# Shaping a minibinder against a WXG100 protein

The target is a WXG100 family type VII secretion target from Burkholderiaceae, possibly one domain of the full protein. Its site runs along helices and mixes hydrophobic side chains with polar and charged ones.

Target sequence: MDLSIVDPAVIEARGKYATVNGEYKRLMSVMQGFAQDACDALRHGLNETSNLEWAIERFQNAEHLANSLQSYAKTVADLKAQKDELYQLAWGK

The starting binder, 88 residues long, meets it with two helices: GLAEIRRRLAEVQAAMRSIIGMFQDLIETIAQARAANEAGPEAVELDSALVKKIQEQIPDFIAALKEFLKKLQELFELVEEEARRRAQ

Modelled complex:
Amino acid sequence: MDLSIVDPAVIEARGKYATVNGEYKRLMSVMQGFAQDACDALRHGLNETSNLEWAIERFQNAEHLANSLQSYAKTVADLKAQKDELYQLAWGK
Amino acid sequence: GLAEIRRRLAEVQAAMRSIIGMFQDLIETIAQARAANEAGPEAVELDSALVKKIQEQIPDFIAALKEFLKKLQELFELVEEEARRRAQ
């Protein structure tokens, strides 16, 4: 490693960017999966001739997933802001 | 009675389709945000706008789900009451 030409703060920012961007990508994938699972669950509930107790359960589950999506979306937005700031520190944009 | 139950069932079915559409829109927005991030950090403005759109869609979505669940529970109570009356 040639530390004589790279600011240690820049090296640190590049490492932190890689970590934060990795977590951002992971959580976006989790969010997409939750949204798809909720959508599939609702469609399956609708296809029945249908027991209303079962439909209520499907929609309670969908509400639980939607609350989780809200929490994940907040975290994703925080990570997006962090990674954009770290990118500026790391590469000067 | 049965007429009210049928009317409420139609309302429930329409709301279910609308909620499914909201999930589909959210899935598409998430997919677009992921694609923007894959394009590289130079797509920052598009990626930021899509993340903001995700955040803004979810509260309205949760409110719609809560209102719908209340209507569905009310329909279930009406159906149970009607079934009880017919068992006399």
């Amino acid at each position: 490693m040639d530390l004589s030409i790279v600011d240690p703060a820049v090296i640190e920012a590049r490492g932190k960017y890689a970590t934060v961007n990795g977590e951002y990508k992971r959580l976006m994938s989790v969010m997409q999966g939750f949204a798809q699972d909720a959508c599939d669950a609702l469609r399956h509930g609708l296809n029945e001739t249908s027991n209303l107790e079962w439909a209520i359960e499907r929609f309670q589950n969908a509400e639980h997933l939607a609350n989780s999506l809200q929490s994940y979306a907040k975290t994703v937005a925080d990570l997006k802001a962090q990674k954009d700031e770290l990118y500026q520190l790391a590469w000067g944009k | 009675g049965l007429a009210e139950i049928r009317r409420r069932l139609a309302e429930v079915q329409a709301a279910m389709r609308s909620i499914i559409g909201m999930f589909q829109d959210l899935i598409e927005t998430i997919a677009q945000a992921r694609a923007a991030n894959e394009a590289g950090p130079e797509a920052v403005e598009l990626d930021s706008a899509l993340v903001k759109k995700i955040q803004e869609q979810i509260p309205d979505f949760i409110a719609a789900l809560k209102e719908f669940l209340k209507k569905l529970q009310e329909l279930f109570e009406l159906v149970e009451e009607e079934a009880r009356r017919r068992a006399q």

Every structure and outcome here is computed, and no binding has been measured. Each mutant carries swaps in the binder and is compared with the incumbent, the best design so far.

## 1. L69M

Binder L69 rests against target Q60. What does the more flexible chain of L69M do?

The swap is predicted to be harmless, and the incumbent stays. Methionine keeps Q60 and adds target F59, suggesting that either hydrophobic chain serves.

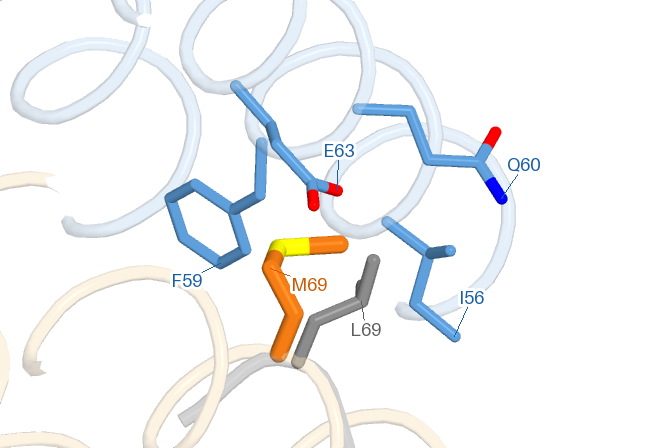
L69M beside target I56, F59, Q60 and E63, with the old side chain gray, the new one orange and target residues blue. Only one of the repeated predictions is pictured each time, with dashes for its possible hydrogen bonds; the text counts only contacts that most of the models share.

## 2. A33F

Binder A33 grazes target Y24 and M28. How does a large ring fare in A33F?

The predicted effect is strongly negative. The ring only brushes M28, while binder R34 loses M28 and binder N37 loses target Y24 and K83. The bulk probably disturbs the fit of its neighbours.

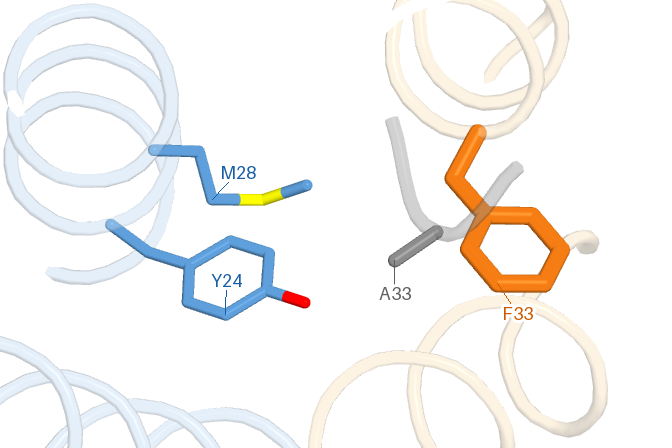
A33F with target Y24 and M28.

## 3. D47N, I54S, L72G

Binder D47 hydrogen-bonds to target Y24 and forms salt bridges with K80 and K83. Binder I54 skims the surface, and L72 meets target A55 and I56. What follows from D47N, I54S and L72G?

The mutant scores level with the incumbent and is set aside. N47 keeps the hydrogen bond without the bridges, and the shortened residues make little contact. Those interactions appear dispensable here.

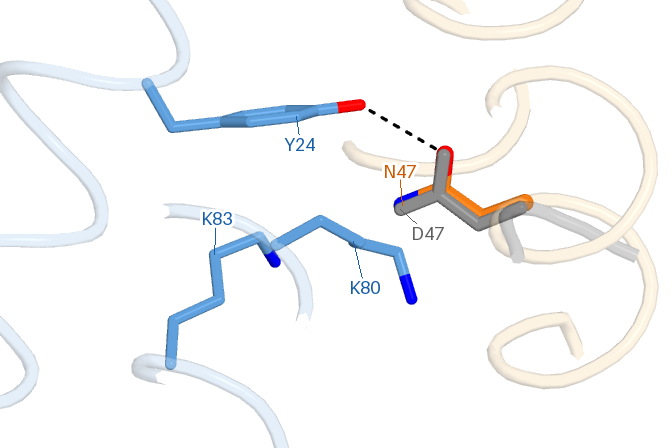
D47N with target Y24, K80 and K83.

## 4. F68G

Binder F68 lies against target F59. What happens when F68G removes the side chain?

This mutant scores above the incumbent and replaces it. Glycine hardly reaches F59, but binder L9, Q13 and I19 gain contacts with target T49, L46 and L42, respectively. Removing the ring may let the first helix settle closer.

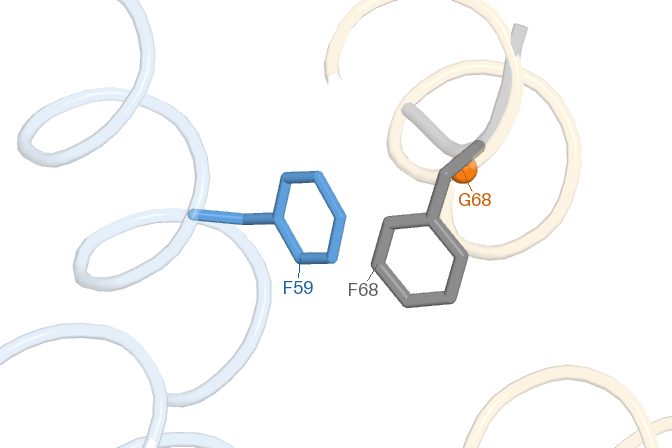
F68G with target F59.

## 5. M16H, D47G, Q55M

Binder M16 contacts target G45, L46 and F59, binder D47 bridges the two lysines, and Q55 grazes target A73, K74 and A77. How do M16H, D47G and Q55M add up?

Together they are predicted to be harmless, and none is kept. H16 touches target L42, L46 and F59, G47 loses the polar links, and M55 sits more firmly. Gains may offset losses.

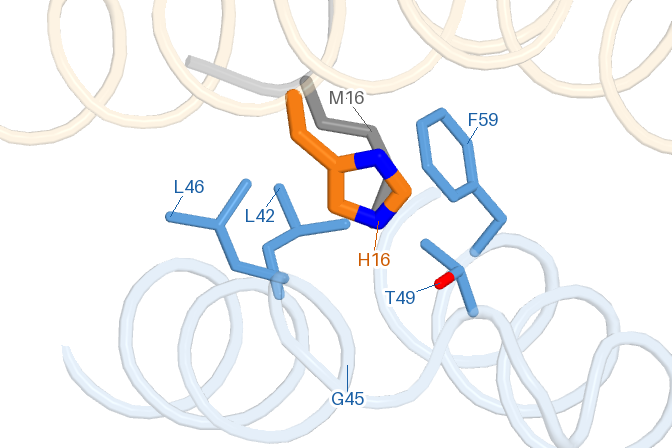
M16H among target L42, G45, L46, T49 and F59.

## 6. I27L, V51P, L65Q

Binder I27 meets target A35 and Q36, V51 meets target Y24 and A77, and L65 nestles among target L42, F59, A62 and E63. Where do I27L, V51P and L65Q leave the design?

It scores below the incumbent. L27 and P51 add contacts, but Q65 loses L42 and binder D47 loses its bond to Y24. A helix-straining proline or an amide in a hydrophobic patch could be responsible.

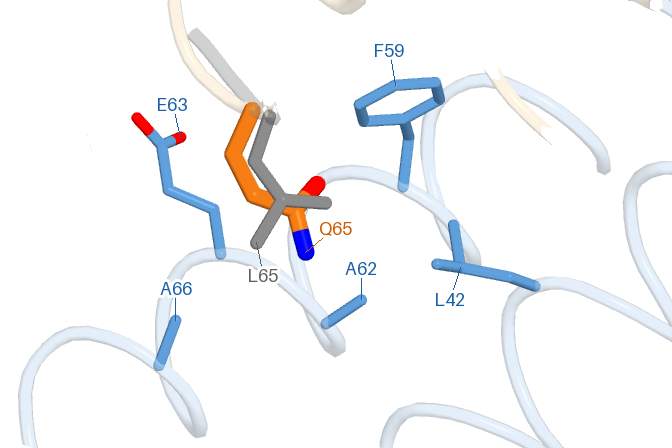
L65Q among target L42, F59, A62 and E63.

## 7. G68R, L72M, L75P

Binder G68 is near target F59, L72 covers target A55, I56 and F59, and L75 touches target L52. What comes of G68R, L72M and L75P?

The combination is predicted to be harmful. R68 and P75 find no lasting partner, M72 loses A55, and binder L65 and V79 also shed contacts. Proline may distort the second helix, though renewed bulk at position 68 could contribute.

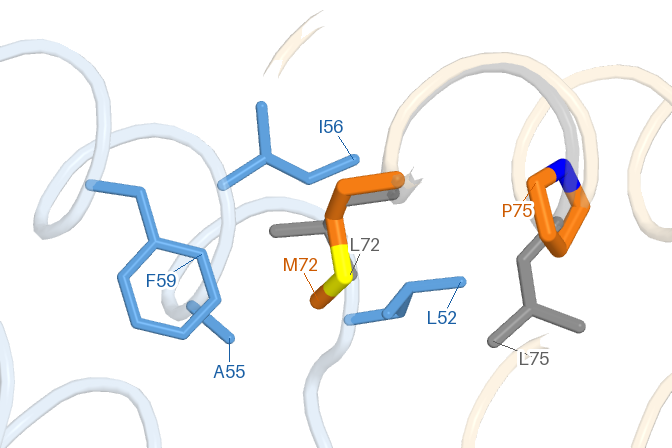
L72M and L75P with target L52, A55, I56 and F59.

## 8. S48M

Binder S48 hydrogen-bonds to target D84. Does S48M change the standing?

The predicted effect is neutral, so serine stays. Methionine leans on target K80 and A81, while binder D47 loses its bridge to K83. New packing may compensate for the polar links.

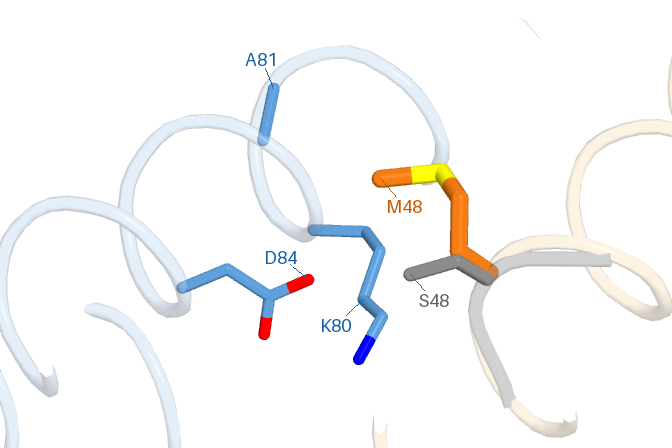
S48M with target K80, A81 and D84.

## 9. I27F, I62D, L65R

Binder I27 touches target A35 and Q36, I62 touches target A66 and Q70, and L65 occupies the patch around target F59. How does the site receive I27F, I62D and L65R?

The mutant scores far below the incumbent. R65 forms a salt bridge with target E63 but leaves L42 and F59, D62 makes little contact, and F27 trades A35 for Q32. Charges in place of hydrophobic packing are a likely cause, although no swap is isolated.

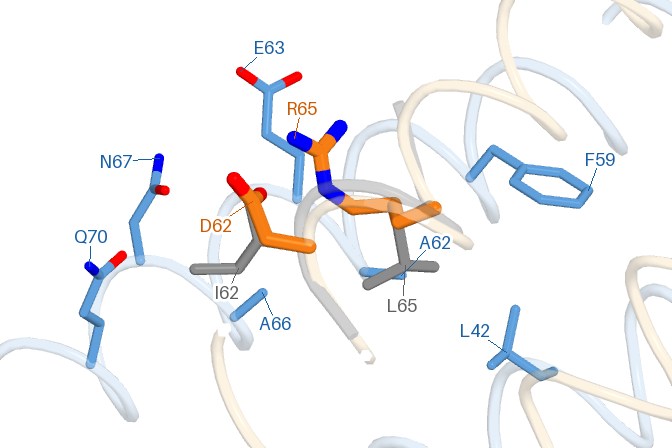
L65R and I62D with target L42, F59, E63, A66, N67 and Q70.

## 10. F76L

Binder F76 covers target L52, E53 and I56. Does trading its ring for a branched chain in F76L matter?

The swap is predicted to be harmless and is not carried forward. Leucine reaches the same residues, so the ring seems unnecessary.

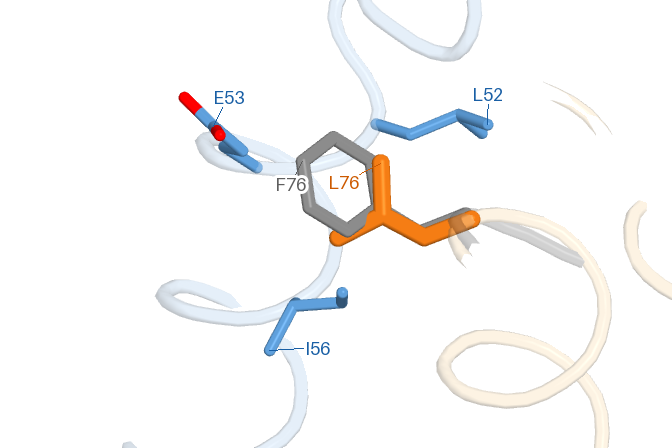
F76L with target L52, E53 and I56.

## 11. Q24R, Q55N, I62W

Binder Q24 skims target C39 and R43, Q55 lies loosely near target A73, and I62 contacts target A66 and Q70. What do Q24R, Q55N and I62W bring?

Their predicted effect is negative. N55 hydrogen-bonds to the A73 backbone and W62 to Q70, but W62 leaves A66 and R24 sits near the positive R43. Repulsion or tryptophan's bulk may outweigh the new bonds.

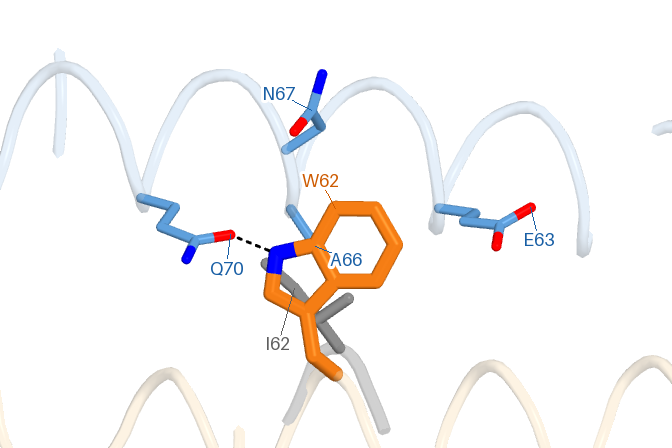
I62W with target E63, A66, N67 and Q70.

## 12. A33T, D47V, L65N

Binder A33 grazes target Y24 and M28, D47 links to target Y24, K80 and K83, and L65 sits against target L42 and F59. What results from A33T, D47V and L65N?

They are predicted to be very harmful, and the binder shifts on the target. T33 meets M28, V47 loses the polar links, and N65 has no stable contact. Since other mutants tolerate losses at position 47, the missing leucine or added bulk at 33 is the likelier cause.

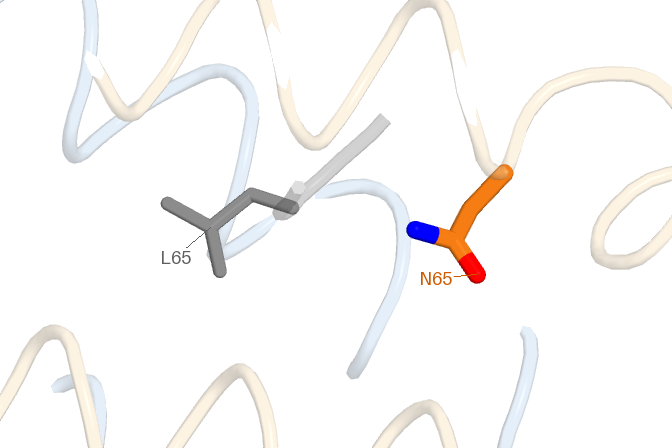
L65N, with the old binder laid onto the new pose and no target residue near enough to draw.

## 13. N37D

Binder N37 hydrogen-bonds to target N21 and K83 and touches Y24. What does the negative charge of N37D do?

The mutant ties with the incumbent, which stays. D37 bridges to target K25 and K83, while the N21 bond and binder D47's bridge to K83 disappear. The exchange looks roughly even.

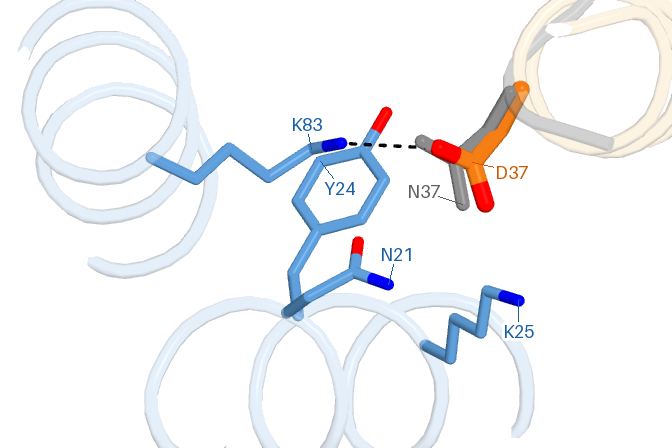
N37D with target N21, Y24, K25 and K83.

## 14. F76R

Binder F76 lies over target L52, E53 and I56. How does a positive charge fare in F76R?

No clear change is predicted, and phenylalanine remains. Arginine keeps I56 and forms a salt bridge with E53, perhaps making up for leaving L52.

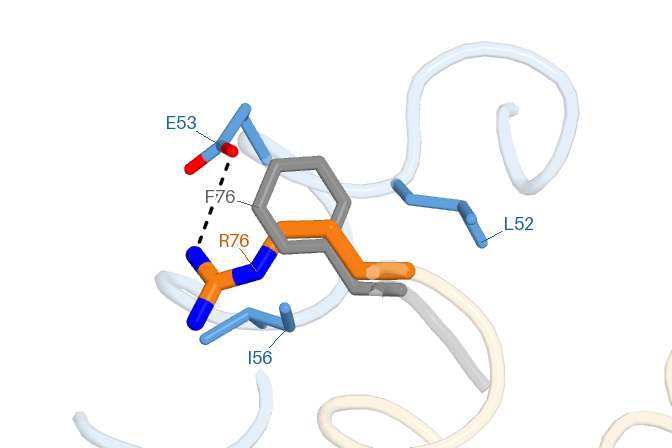
F76R with target L52, E53 and I56.

## 15. I62H

Binder I62 rests on target A66 and Q70. What happens with the polar ring of I62H?

It is predicted to be harmless, leaving the incumbent in place. Histidine stays against A66 and hydrogen-bonds to its backbone and to target N67 and Q70, while binder L65 loses target L42. Polarity seems acceptable here when it finds partners and preserves the A66 contact.

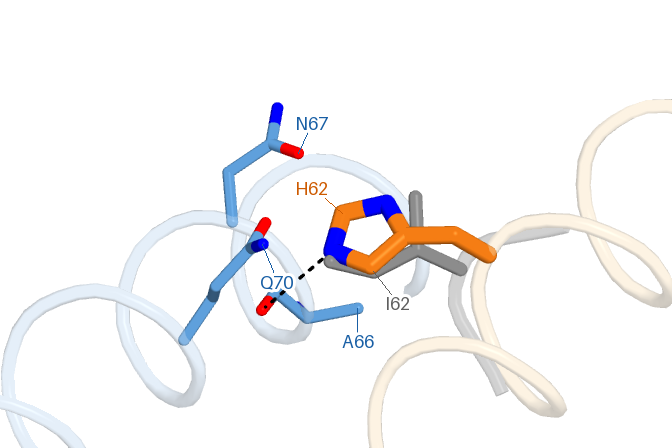
I62H with target A66, N67 and Q70.

## 16. I54S, L65Y, L75S

Binder I54 brushes target M28, M31 and A73, L65 fills the patch around target F59, and L75 meets target L52. How do I54S, L65Y and L75S compare?

The predicted effect is strongly negative. Neither serine holds a contact, and binder L9, Q13 and M16 each lose an interaction. Y65 keeps leucine's partners and bonds to the F59 backbone, so its own contacts do not explain the drop. Its size, or the loss of L75, may.

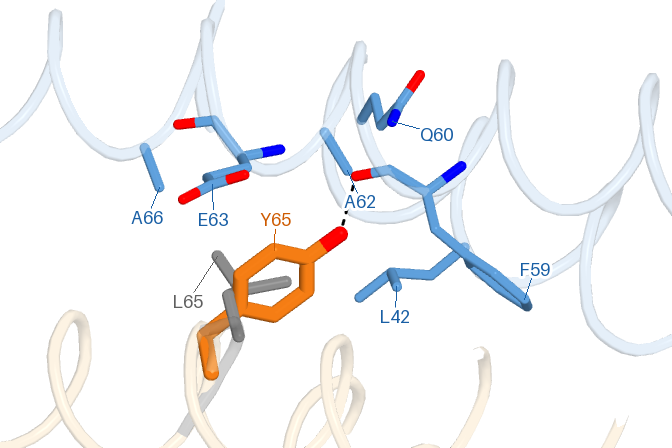
L65Y among target L42, F59, A62 and E63.

## 17. V44E, D47E, F61I

Binder V44 skims target K80 and D84, D47 links to target Y24, K80 and K83, and F61 has no regular target partner. What do V44E, D47E and F61I yield?

The set is predicted to be helpful, and this mutant becomes the incumbent. E44 makes a backbone hydrogen bond to K80, despite lying against the like-charged D84. E47 keeps the Y24 bond and K83 bridge and adds packing with Y24, while I61 grazes target A66. A closer fit around Y24 and K80 is plausible, but no single swap can take the credit.

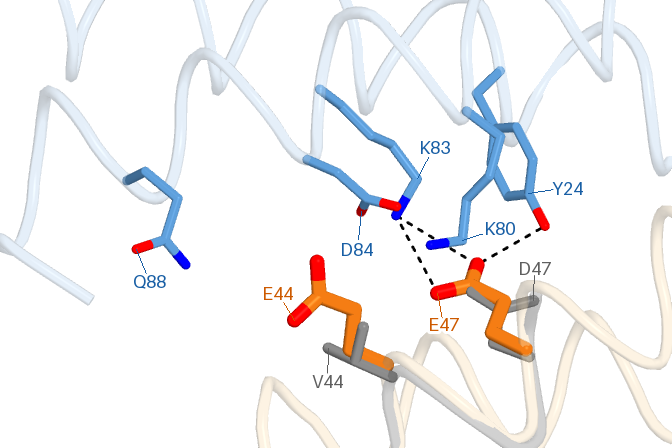
D47E and V44E with target Y24, K80, K83 and D84.

## 18. G21S, N37H, V51I

Binder G21 has no target partner, N37 meets target N21, Y24 and K25, and V51 meets target Y24, V76 and A77. Do G21S, N37H and V51I move the design?

It scores alongside the incumbent, which stays. S21 remains free, H37 keeps the N21 bond and adds target K83, and I51 retains valine's partners. The swaps seem largely to preserve existing roles.

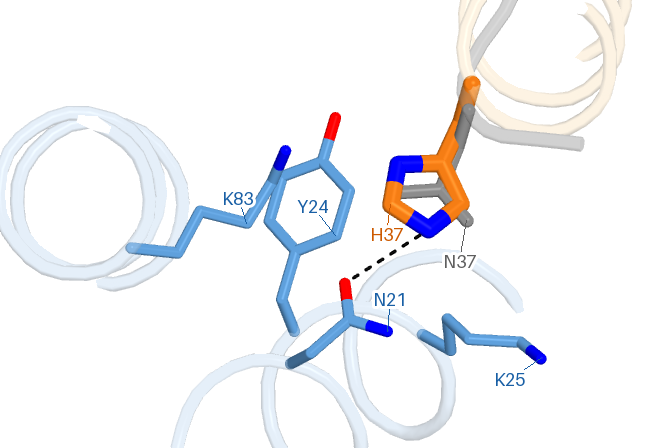
N37H with target N21, Y24, K25 and K83.

## What this target wants

The best design carries F68G, V44E, D47E and F61I. It scores far above the start, with a confidently predicted interface.

Its sequence: GLAEIRRRLAEVQAAMRSIIGMFQDLIETIAQARAANEAGPEAEELESALVKKIQEQIPDIIAALKEGLKKLQELFELVEEEARRRAQ

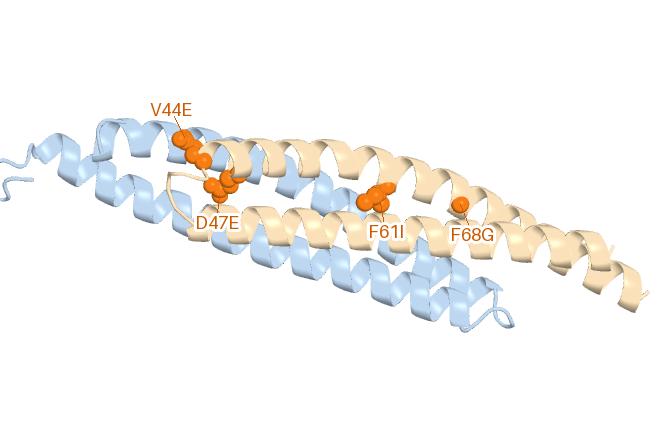
The final complex, with the target pale blue, the binder pale orange and side chains that differ from the start as orange spheres.

The predictions favor a hydrophobic core, with binder M16, I19, I20, F23 and L65 gathered around target L42, L46 and F59. Leucine looks safest at 65: every mutant replacing it scores lower, though always with other swaps present. Nearby, glycine is favored over phenylalanine at binder position 68, and position 33 is best kept small.

Around target Y24, K25, K80 and K83, the favored binder offers a polar residue at 37 and glutamates at 44 and 47, accompanied by I61 farther along the helix. Individual salt bridges seem to count for little. Binder positions 48, 69 and 76 tolerate the alternatives tried, and 62 accepts isoleucine or histidine.

The predictions lean toward keeping binder L75 against target L52, and against prolines in the second helix, a positive charge beside target R43, or polar bonds gained at the expense of core packing.